# Side-chain swaps in a nanobody against a CdiI immunity protein

The target is a CdiI immunity protein domain-containing protein from Geobacteraceae: MAGTHHRLYEITQQVQGDPLGNALMDEVLTTCFDFTLGNRQALERLMRALTRFNQHLASYDAPIASGLFQGTPQEVSRWAEQLMDEILEHGAHS

The starting binder is a nanobody (VHH): DVQLVESGGGLVQPGGSLRLSCAASESISGFRVMAWYRQGPGEQRELVAVILASGRTTYADSVKGRFTISRDNAKNMVYLLMSNLRPEDTAVYYCNRSPRAPWGQGTQVTVSS

Folding the sequences together gives this model.
Amino acid sequence: MAGTHHRLYEITQQVQGDPLGNALMDEVLTTCFDFTLGNRQALERLMRALTRFNQHLASYDAPIASGLFQGTPQEVSRWAEQLMDEILEHGAHS
Amino acid sequence: DVQLVESGGGLVQPGGSLRLSCAASESISGFRVMAWYRQGPGEQRELVAVILASGRTTYADSVKGRFTISRDNAKNMVYLLMSNLRPEDTAVYYCNRSPRAPWGQGTQVTVSS
Repeated sequence: MAGTHHRLYEITQQVQGDPLGNALMDEVLTTCFDFTLGNRQALERLMRALTRFNQHLASYDAPIASGLFQGTPQEVSRWAEQLMDEILEHGAHS
Repeated sequence: DVQLVESGGGLVQPGGSLRLSCAASESISGFRVMAWYRQGPGEQRELVAVILASGRTTYADSVKGRFTISRDNAKNMVYLLMSNLRPEDTAVYYCNRSPRAPWGQGTQVTVSS
């Protein structure tokens, strides 16, 4: 999970001018937070949101090597929990 | 450097309400994520509520239906309206825009009879 926020930052730059891309990213973020906040039933929705978002990124002319993380339900669960850990970290020293 | 100042905490009886405020030193309209966290005595900081730039919100199950996060981009404010408060809501509450941003001092909420 180290570097997950770096990957999110890169992808955020790629979708800046793309309303559909931003909406799909919002769905990933919302379901990820919903899952990590205790709604374990959101895992299936999170996996569908990741698939839709990554499929949308794959339609871009410029390559985005892999999009956001994909994997088994267990791997996605770990990814989402690690993102929560990064949210709880203190910011870098300015 | 965005500075965040939390306020609005205090001592309140169970069943009571409070509105927390988070004042940002810069425009928040470009921040994709704003959130409230809390840290109870001897506990790790936990995410409580999230609001996206689009206005979409998500809440921890323990506060769903009782807390409402909102943002006022014109005033550079994020709010947490807490209702039907319980002793287990006792914590220092923090707002933040991203996992990489510096934390503020927080605001203490104490729910006690």

Residues are numbered sequentially along each chain, without an antibody numbering scheme. All structures and binding effects here are predictions from computer models, not measurements.

The site has two parts. Along one target helix, the hydrophobic Leu29, Phe33 and Leu37 lie among the acidic Asp26, Glu27 and Asp34; the binder meets them with CDR1, CDR2 and nearby framework. Near the target's C-terminus, Glu86 to His90 meet CDR3 and further framework residues. Each variant is compared with the reference, the best design so far.

## 1. S98R

With S98R, the variant scores about level with the reference. The binder's Ser98, in CDR3, has no steady partner, whereas arginine reaches the target's Leu88 and Glu89. Elsewhere, binder Leu52 gains target Phe33, but Arg32 and Tyr37 lose their contacts with target Asn22 and Leu88, respectively. These changes may cancel, and the swap is not kept.

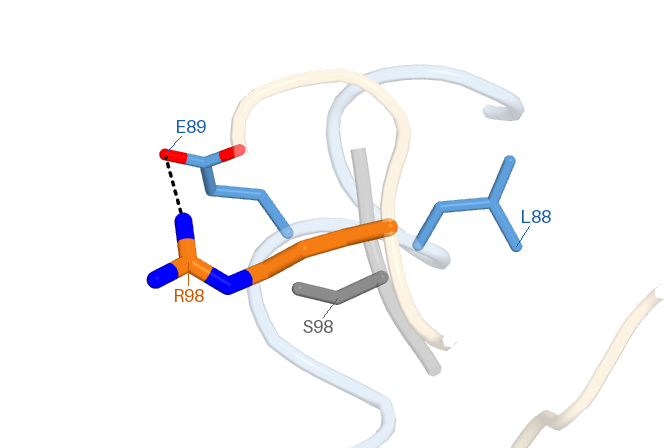
S98R near target Leu88 and Glu89, with the old binder laid onto the new pose (old side chain gray, new orange, target residues blue). In every panel, a dashed line is a polar contact in that particular model; the text goes by what most predictions agree on, which may be fewer bonds.

## 2. V33T, L52Q, Y59F, P99M

Together, V33T, L52Q, Y59F and P99M give a predicted loss. In the reference, binder Val33 rests on target Phe33, Leu52 on Asp26, and Pro99 on Glu86 and Ile87. Making the first two more polar could weaken their packing, but the variant has no reliable pose in which to check this.

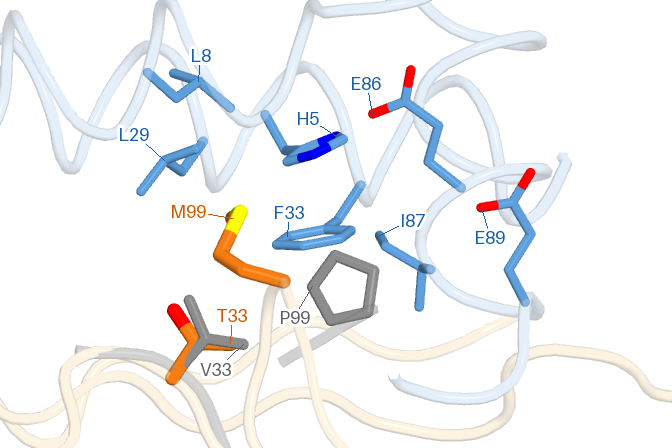
P99M and V33T on the earlier pose, near target Phe33, Glu86 and Ile87.

## 3. R32Y, V50A, T58Q, A101E

The modelled interaction gets weaker with R32Y, V50A, T58Q and A101E. Tyrosine cannot reproduce the salt bridge from binder Arg32 to target Asp26, and alanine offers target Phe33 less surface than Val50. Either could matter, though the model cannot place this variant confidently.

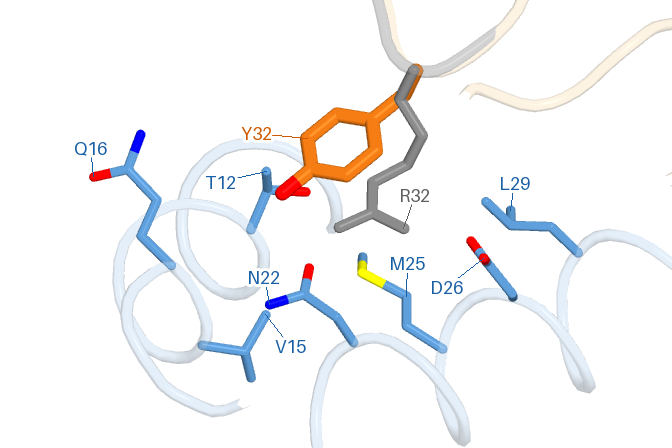
R32Y on the earlier pose, near target Asn22, Met25, Asp26 and Leu29.

## 4. Y59L

Y59L makes essentially no predicted difference and is not kept. Tyrosine and leucine alike only graze the target's Leu37, suggesting that this CDR2 side chain contributes little.

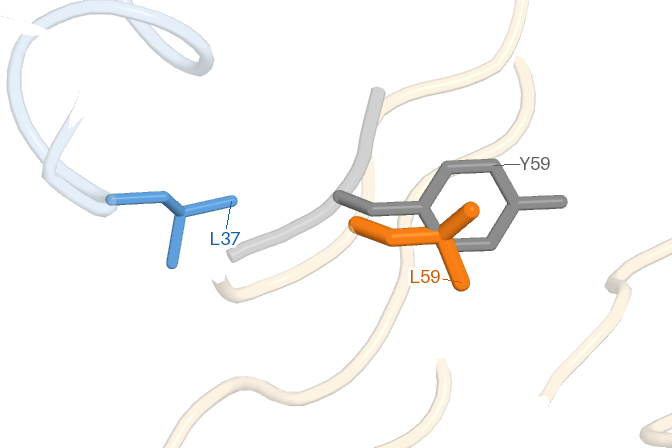
Y59L beside target Leu37.

## 5. R32Q, T58M, R100S, A101G

Combining R32Q, T58M, R100S and A101G scores below the reference. Glutamine lacks the charge that binder Arg32 offers target Asp26, while methionine is longer than Thr58, which already touches target Phe33, Asp34 and Leu37. The pose is uncertain, and no single swap can be blamed.

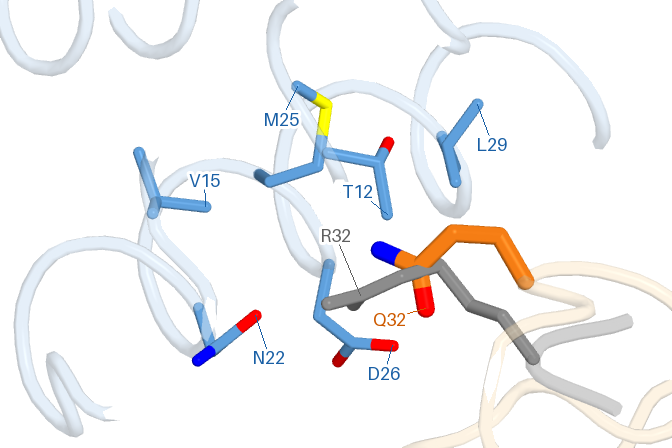
R32Q near target Asn22, Met25, Asp26 and Leu29.

## 6. A101Y

A101Y leaves the modelled interaction much as it was. The binder's alanine brushes target His90, and the tyrosine merely brushes His93. The ring finds no substantial partner, and the starting design remains the reference.

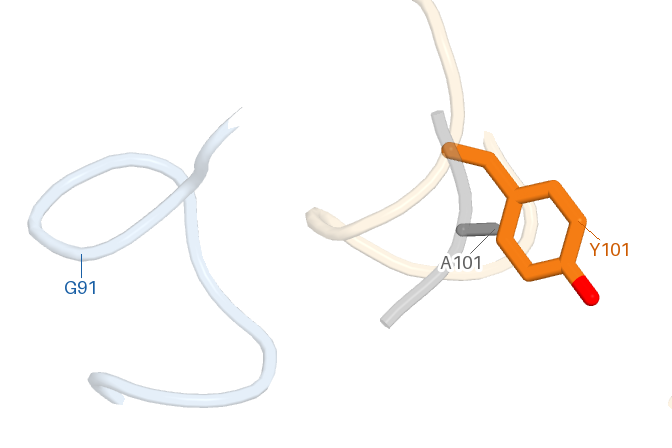
A101Y near target Gly91.

## 7. V50A, S54K, R100H, A101G

A predicted loss follows V50A, S54K, R100H and A101G. Binder Val50 shrinks beside target Phe33, and Ser54 gives up the hydroxyl that bonds to target Asp26. Lysine might seem suited to an aspartate, but its charge sits much farther from the backbone. Without a dependable pose, these remain possible explanations.

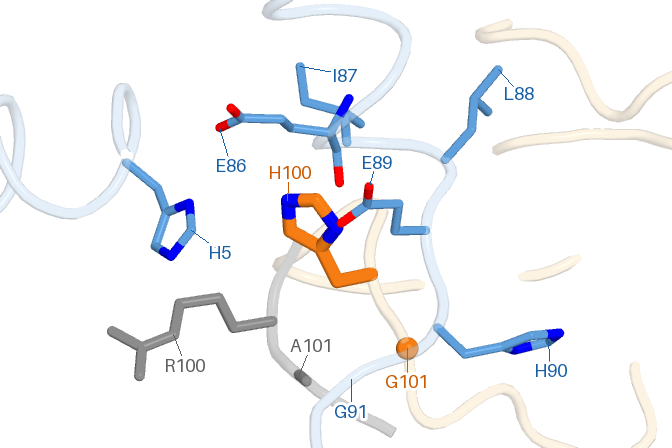
R100H and A101G on the earlier pose, near target Glu89, His90 and Gly91.

## 8. R100S

On its own, R100S gives a predicted gain and becomes the reference. Neither arginine nor serine holds a steady target contact at this CDR3 position, so direct contacts do not explain the result. The same swap appeared in variant 5, where its companions evidently outweighed it.

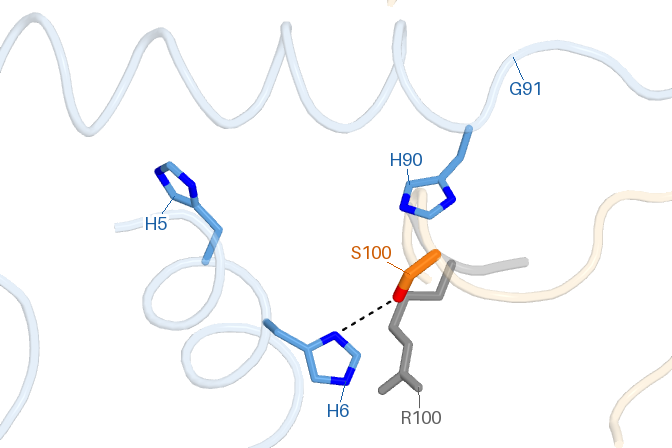
R100S near target His5, His6, His90 and Gly91.

## 9. R32I, L52F, T58I, Y59F

The set R32I, L52F, T58I and Y59F scores far below the new reference. There, binder Arg32 bonds to target Asn22 and Asp26, and Leu52 fits against Asp26 and Leu29. Removing polar groups while enlarging position 52 may suit this partly acidic surface poorly, although no trustworthy pose emerges.

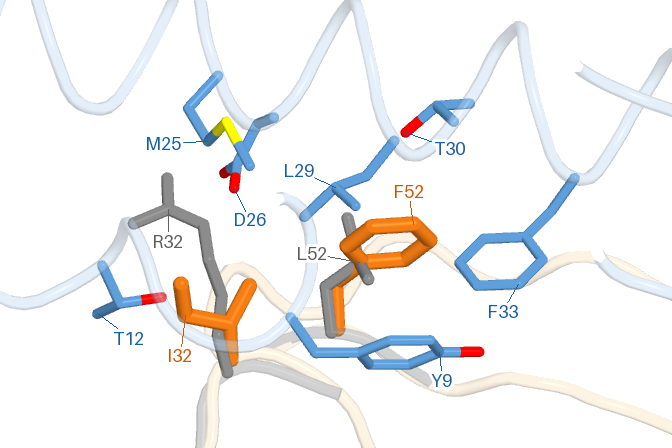
R32I and L52F on the earlier pose, near target Met25, Asp26 and Leu29.

## 10. G30N, P99R, S100N, A101G

G30N, P99R, S100N and A101G together weaken the modelled interaction. Locally, the contacts look attractive: binder Arg99 trades proline's packing on target Glu86 and Ile87 for a salt bridge to Asp85 and a backbone hydrogen bond to Leu88. Binder Asn100 bonds to the backbone of target Glu89.

However, the pose shifts, and binder Arg32 loses target Asn22 and Met25. That cost, or added flexibility from Gly101, may outweigh the new bonds.

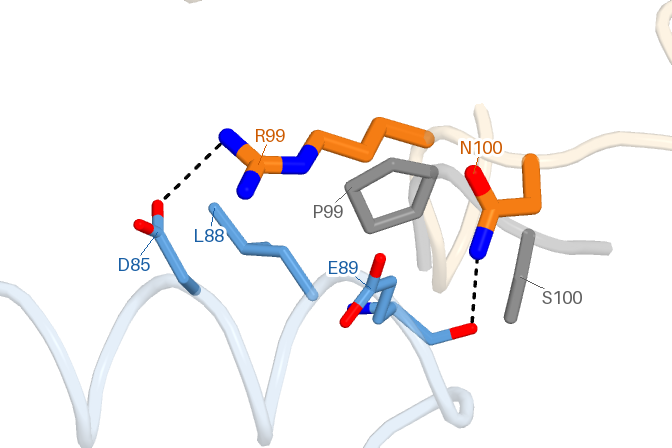
P99R and S100N near target Asp85, Leu88 and Glu89, with the old binder laid onto the new pose.

## 11. L52N, S54F, R56Y, Y59H

Changing CDR2 through L52N, S54F, R56Y and Y59H brings a large predicted loss. The swaps remove Leu52's hydrophobic side chain, Ser54's hydroxyl and Arg56's charge, which face target Leu29, Asp26 and Glu27, respectively. No convincing pose is found, plausibly because so much of the loop's grip changes at once.

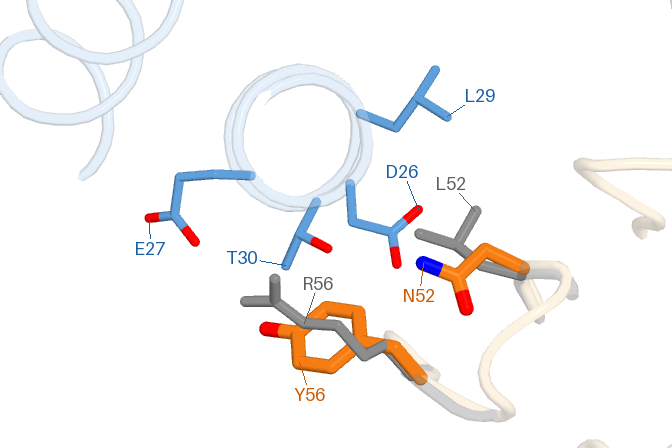
R56Y and L52N on the earlier pose, near target Asp26, Glu27, Leu29 and Thr30.

## 12. R56S

R56S alone scores below the reference. The binder's Arg56 forms a salt bridge with target Glu27 and a hydrogen bond with Thr30, whereas the short serine hardly reaches Thr30. The pose also moves, costing binder Arg32 its bond to the backbone of target Asn22. In this setting, arginine's reach and charge appear useful.

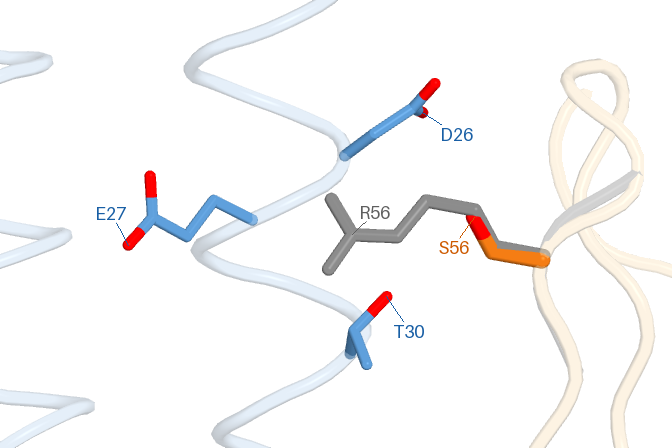
R56S near target Asp26, Glu27 and Thr30.

## 13. R32K, R56Y, Y59R, S98A

The variant carrying R32K, R56Y, Y59R and S98A shows a predicted loss. Binder Lys32 retains bonds to target Asn22 and Asp26 but loses the packing on Met25 and Leu29. Tyr56 still rests on target Thr30 but cannot form the Glu27 salt bridge, and binder Leu52 and Ser54 both let go of Asp26. Ala98's backbone bond to target Tyr9 and packing on Ile87 apparently do not compensate.

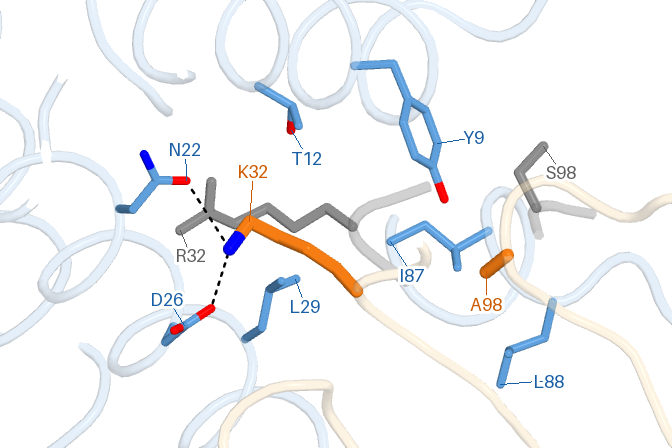
R32K and S98A near target Tyr9, Asn22, Asp26 and Ile87.

## 14. S54A

The modelled interaction gets weaker with S54A. Deleting this binder hydroxyl removes the hydrogen bond to target Asp26. The pose shifts too: binder Arg56 loses its bond to Thr30, and Pro99 leaves Glu86 and Ile87. New bonds form to target Asp34 and Leu88, yet the net loss suggests that Ser54 helps position the binder.

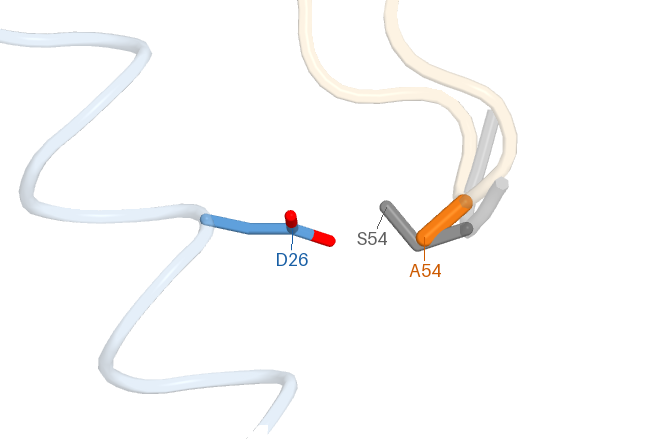
S54A beside target Asp26.

## 15. R32K, V50Y, T58Y, P102E

R32K, V50Y, T58Y and P102E produce a large predicted loss. Binder Val50 and Thr58 both touch target Phe33, so two tyrosines could crowd that ring. This is an inference, since the variant's placement is unresolved and the other swaps may contribute.

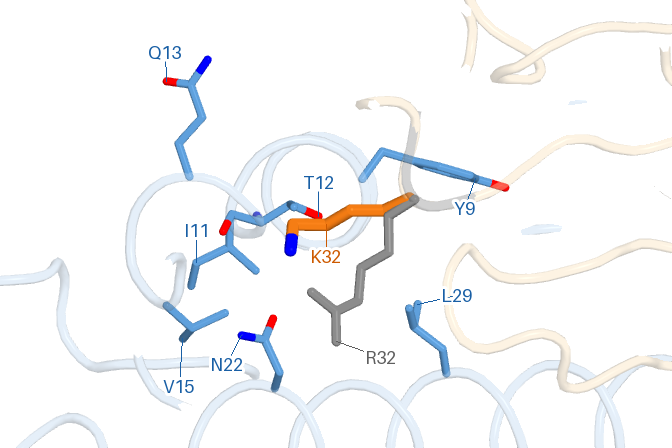
R32K on the earlier pose, near target Thr12, Asn22 and Leu29.

## 16. V33L, V50T, S54D, P99S

With V33L, V50T, S54D and P99S, the variant scores far below the reference. Aspartate at binder position 54 would put a negative charge beside target Asp26, and both valines touching target Phe33 are altered. Repulsion and poorer packing are plausible, but the model settles on no credible pose.

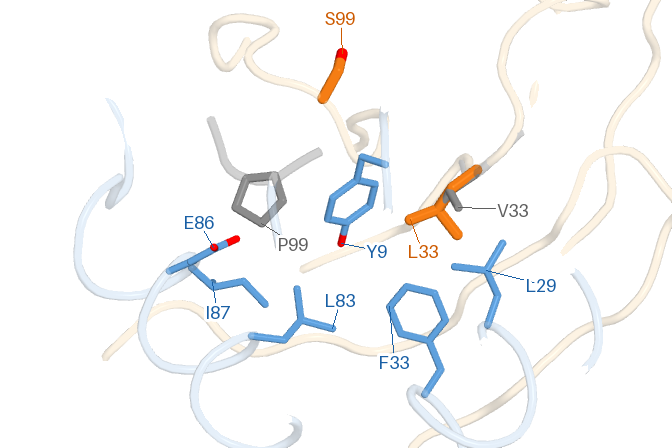
P99S and V33L on the earlier pose, near target Leu29, Phe33, Glu86 and Ile87.

## 17. L52Y

The single swap L52Y makes the modelled interaction much weaker. Binder Leu52 sits against target Asp26 and Leu29, and with tyrosine the binder can no longer be placed reliably. The rigid ring may not fit. Variants with phenylalanine, glutamine or asparagine here also lose, consistent with a preference for leucine's shape and hydrophobicity.

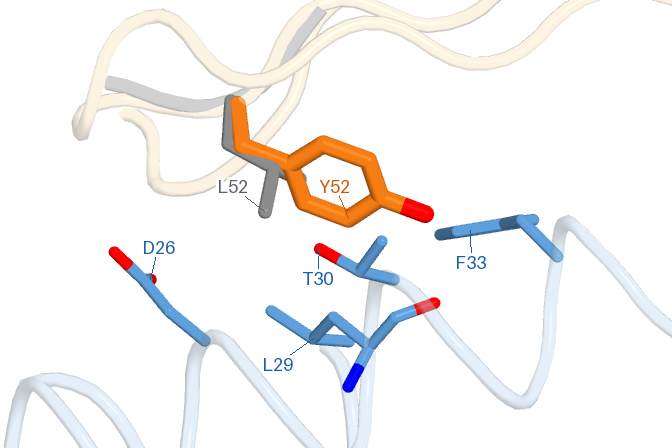
L52Y on the earlier pose, near target Asp26, Leu29, Thr30 and Phe33.

## 18. F31T, T58S, Y59H, S98R

F31T, T58S, Y59H and S98R together score above the reference and replace it. Binder Thr58 rests on target Phe33, Asp34 and Leu37; the smaller serine keeps Phe33 and hydrogen-bonds to Asp34's side chain and backbone. Thr31 and His59 make only glancing contact.

The pose shifts, and binder Arg32 leaves target Asn22 and Met25. Position 98 exchanges target Tyr9 for Glu89, to which binder Ser100 now also bonds. The new hydrogen bonds may explain the gain, but no swap is isolated, and S98R alone was neutral in the starting design.

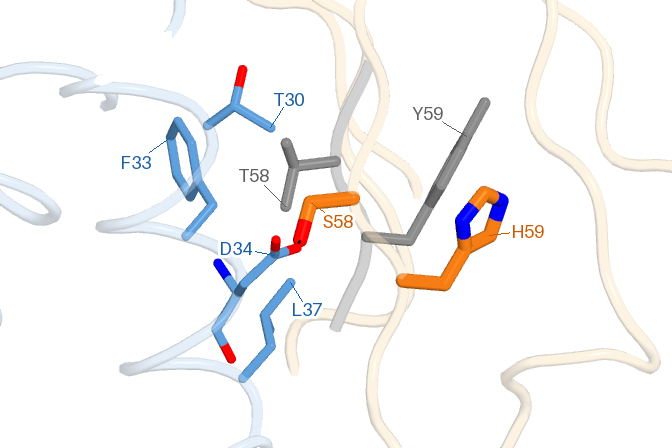
T58S and Y59H near target Thr30, Phe33, Asp34 and Leu37.

## 19. R32L, R56S, P99R, S100N

Adding R32L, R56S, P99R and S100N gives a predicted gain, and all are kept. Binder Arg99 preserves proline's packing on target Leu88 and Glu89, adds salt bridges to Asp85 and Glu89, and supplies the backbone NH that proline lacks, pairing with the target's backbone. Asn100 holds target Glu89 and also bonds to His90. Binder Ser56 gives up the Glu27 salt bridge but bonds to Asp26, while Leu32 rests on target Ala92 in place of Leu29 and Gly91.

R56S lost in variant 12, and P99R and S100N belonged to the losing variant 10. Context probably matters: here, Arg32 has already lost its polar bonds and CDR3 already lies along Glu89. The credit belongs to the combination.

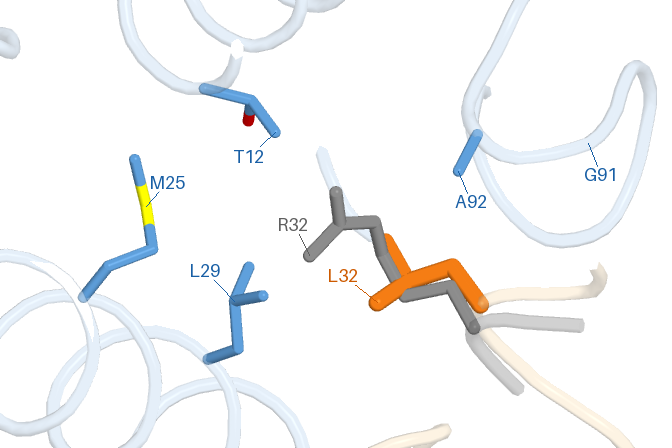
R32L near target Leu29, Gly91 and Ala92.

## The resulting design

Variant 19 is the best overall, built by carrying forward the swaps of variants 8, 18 and 19. It scores far above the starting design, with moderate confidence in its predicted interface.

Its sequence is: DVQLVESGGGLVQPGGSLRLSCAASESISGTLVMAWYRQGPGEQRELVAVILASGSTSHADSVKGRFTISRDNAKNMVYLLMSNLRPEDTAVYYCNRRRNAPWGQGTQVTVSS

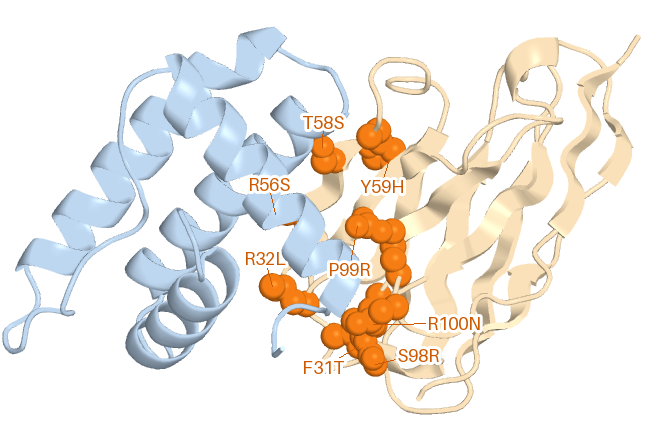
The final complex, with the target pale blue, the binder pale orange and side chains that differ from the start as orange spheres.

## What this target wants from a binder

The predictions favor modest hydrophobic side chains against the target's central helix: binder Val33, Val50 and Leu52 around Phe33, with Leu52 also on Leu29 and Leu47 on Leu37. Beside them, small hydrogen-bond donors suit the acidic residues, with Ser54 and Ser56 facing target Asp26 and Ser58 facing Asp34. Framework Asp61 adds a backbone bond to target Leu37.

At the target's C-terminal end, the favored CDR3 combines backbone pairing with charge complementarity. Arg99 engages target Asp85, Leu88 and Glu89, Asn100 bonds to Glu89 and His90, and Arg98 rests on His90. Binder positions 59 and 101 appear to offer little.

The predictions argue most directly against tyrosine at binder position 52 and against removing Ser54's hydroxyl. Combined swaps also caution against bulk at positions 50 and 58 and negative charge at 54. The binder's arginines at 32 and 56 seem worth keeping while they hold the target's acidic helix, and are replaced with a predicted gain only in the shifted pose, alongside a CDR3 that engages Asp85 to His90.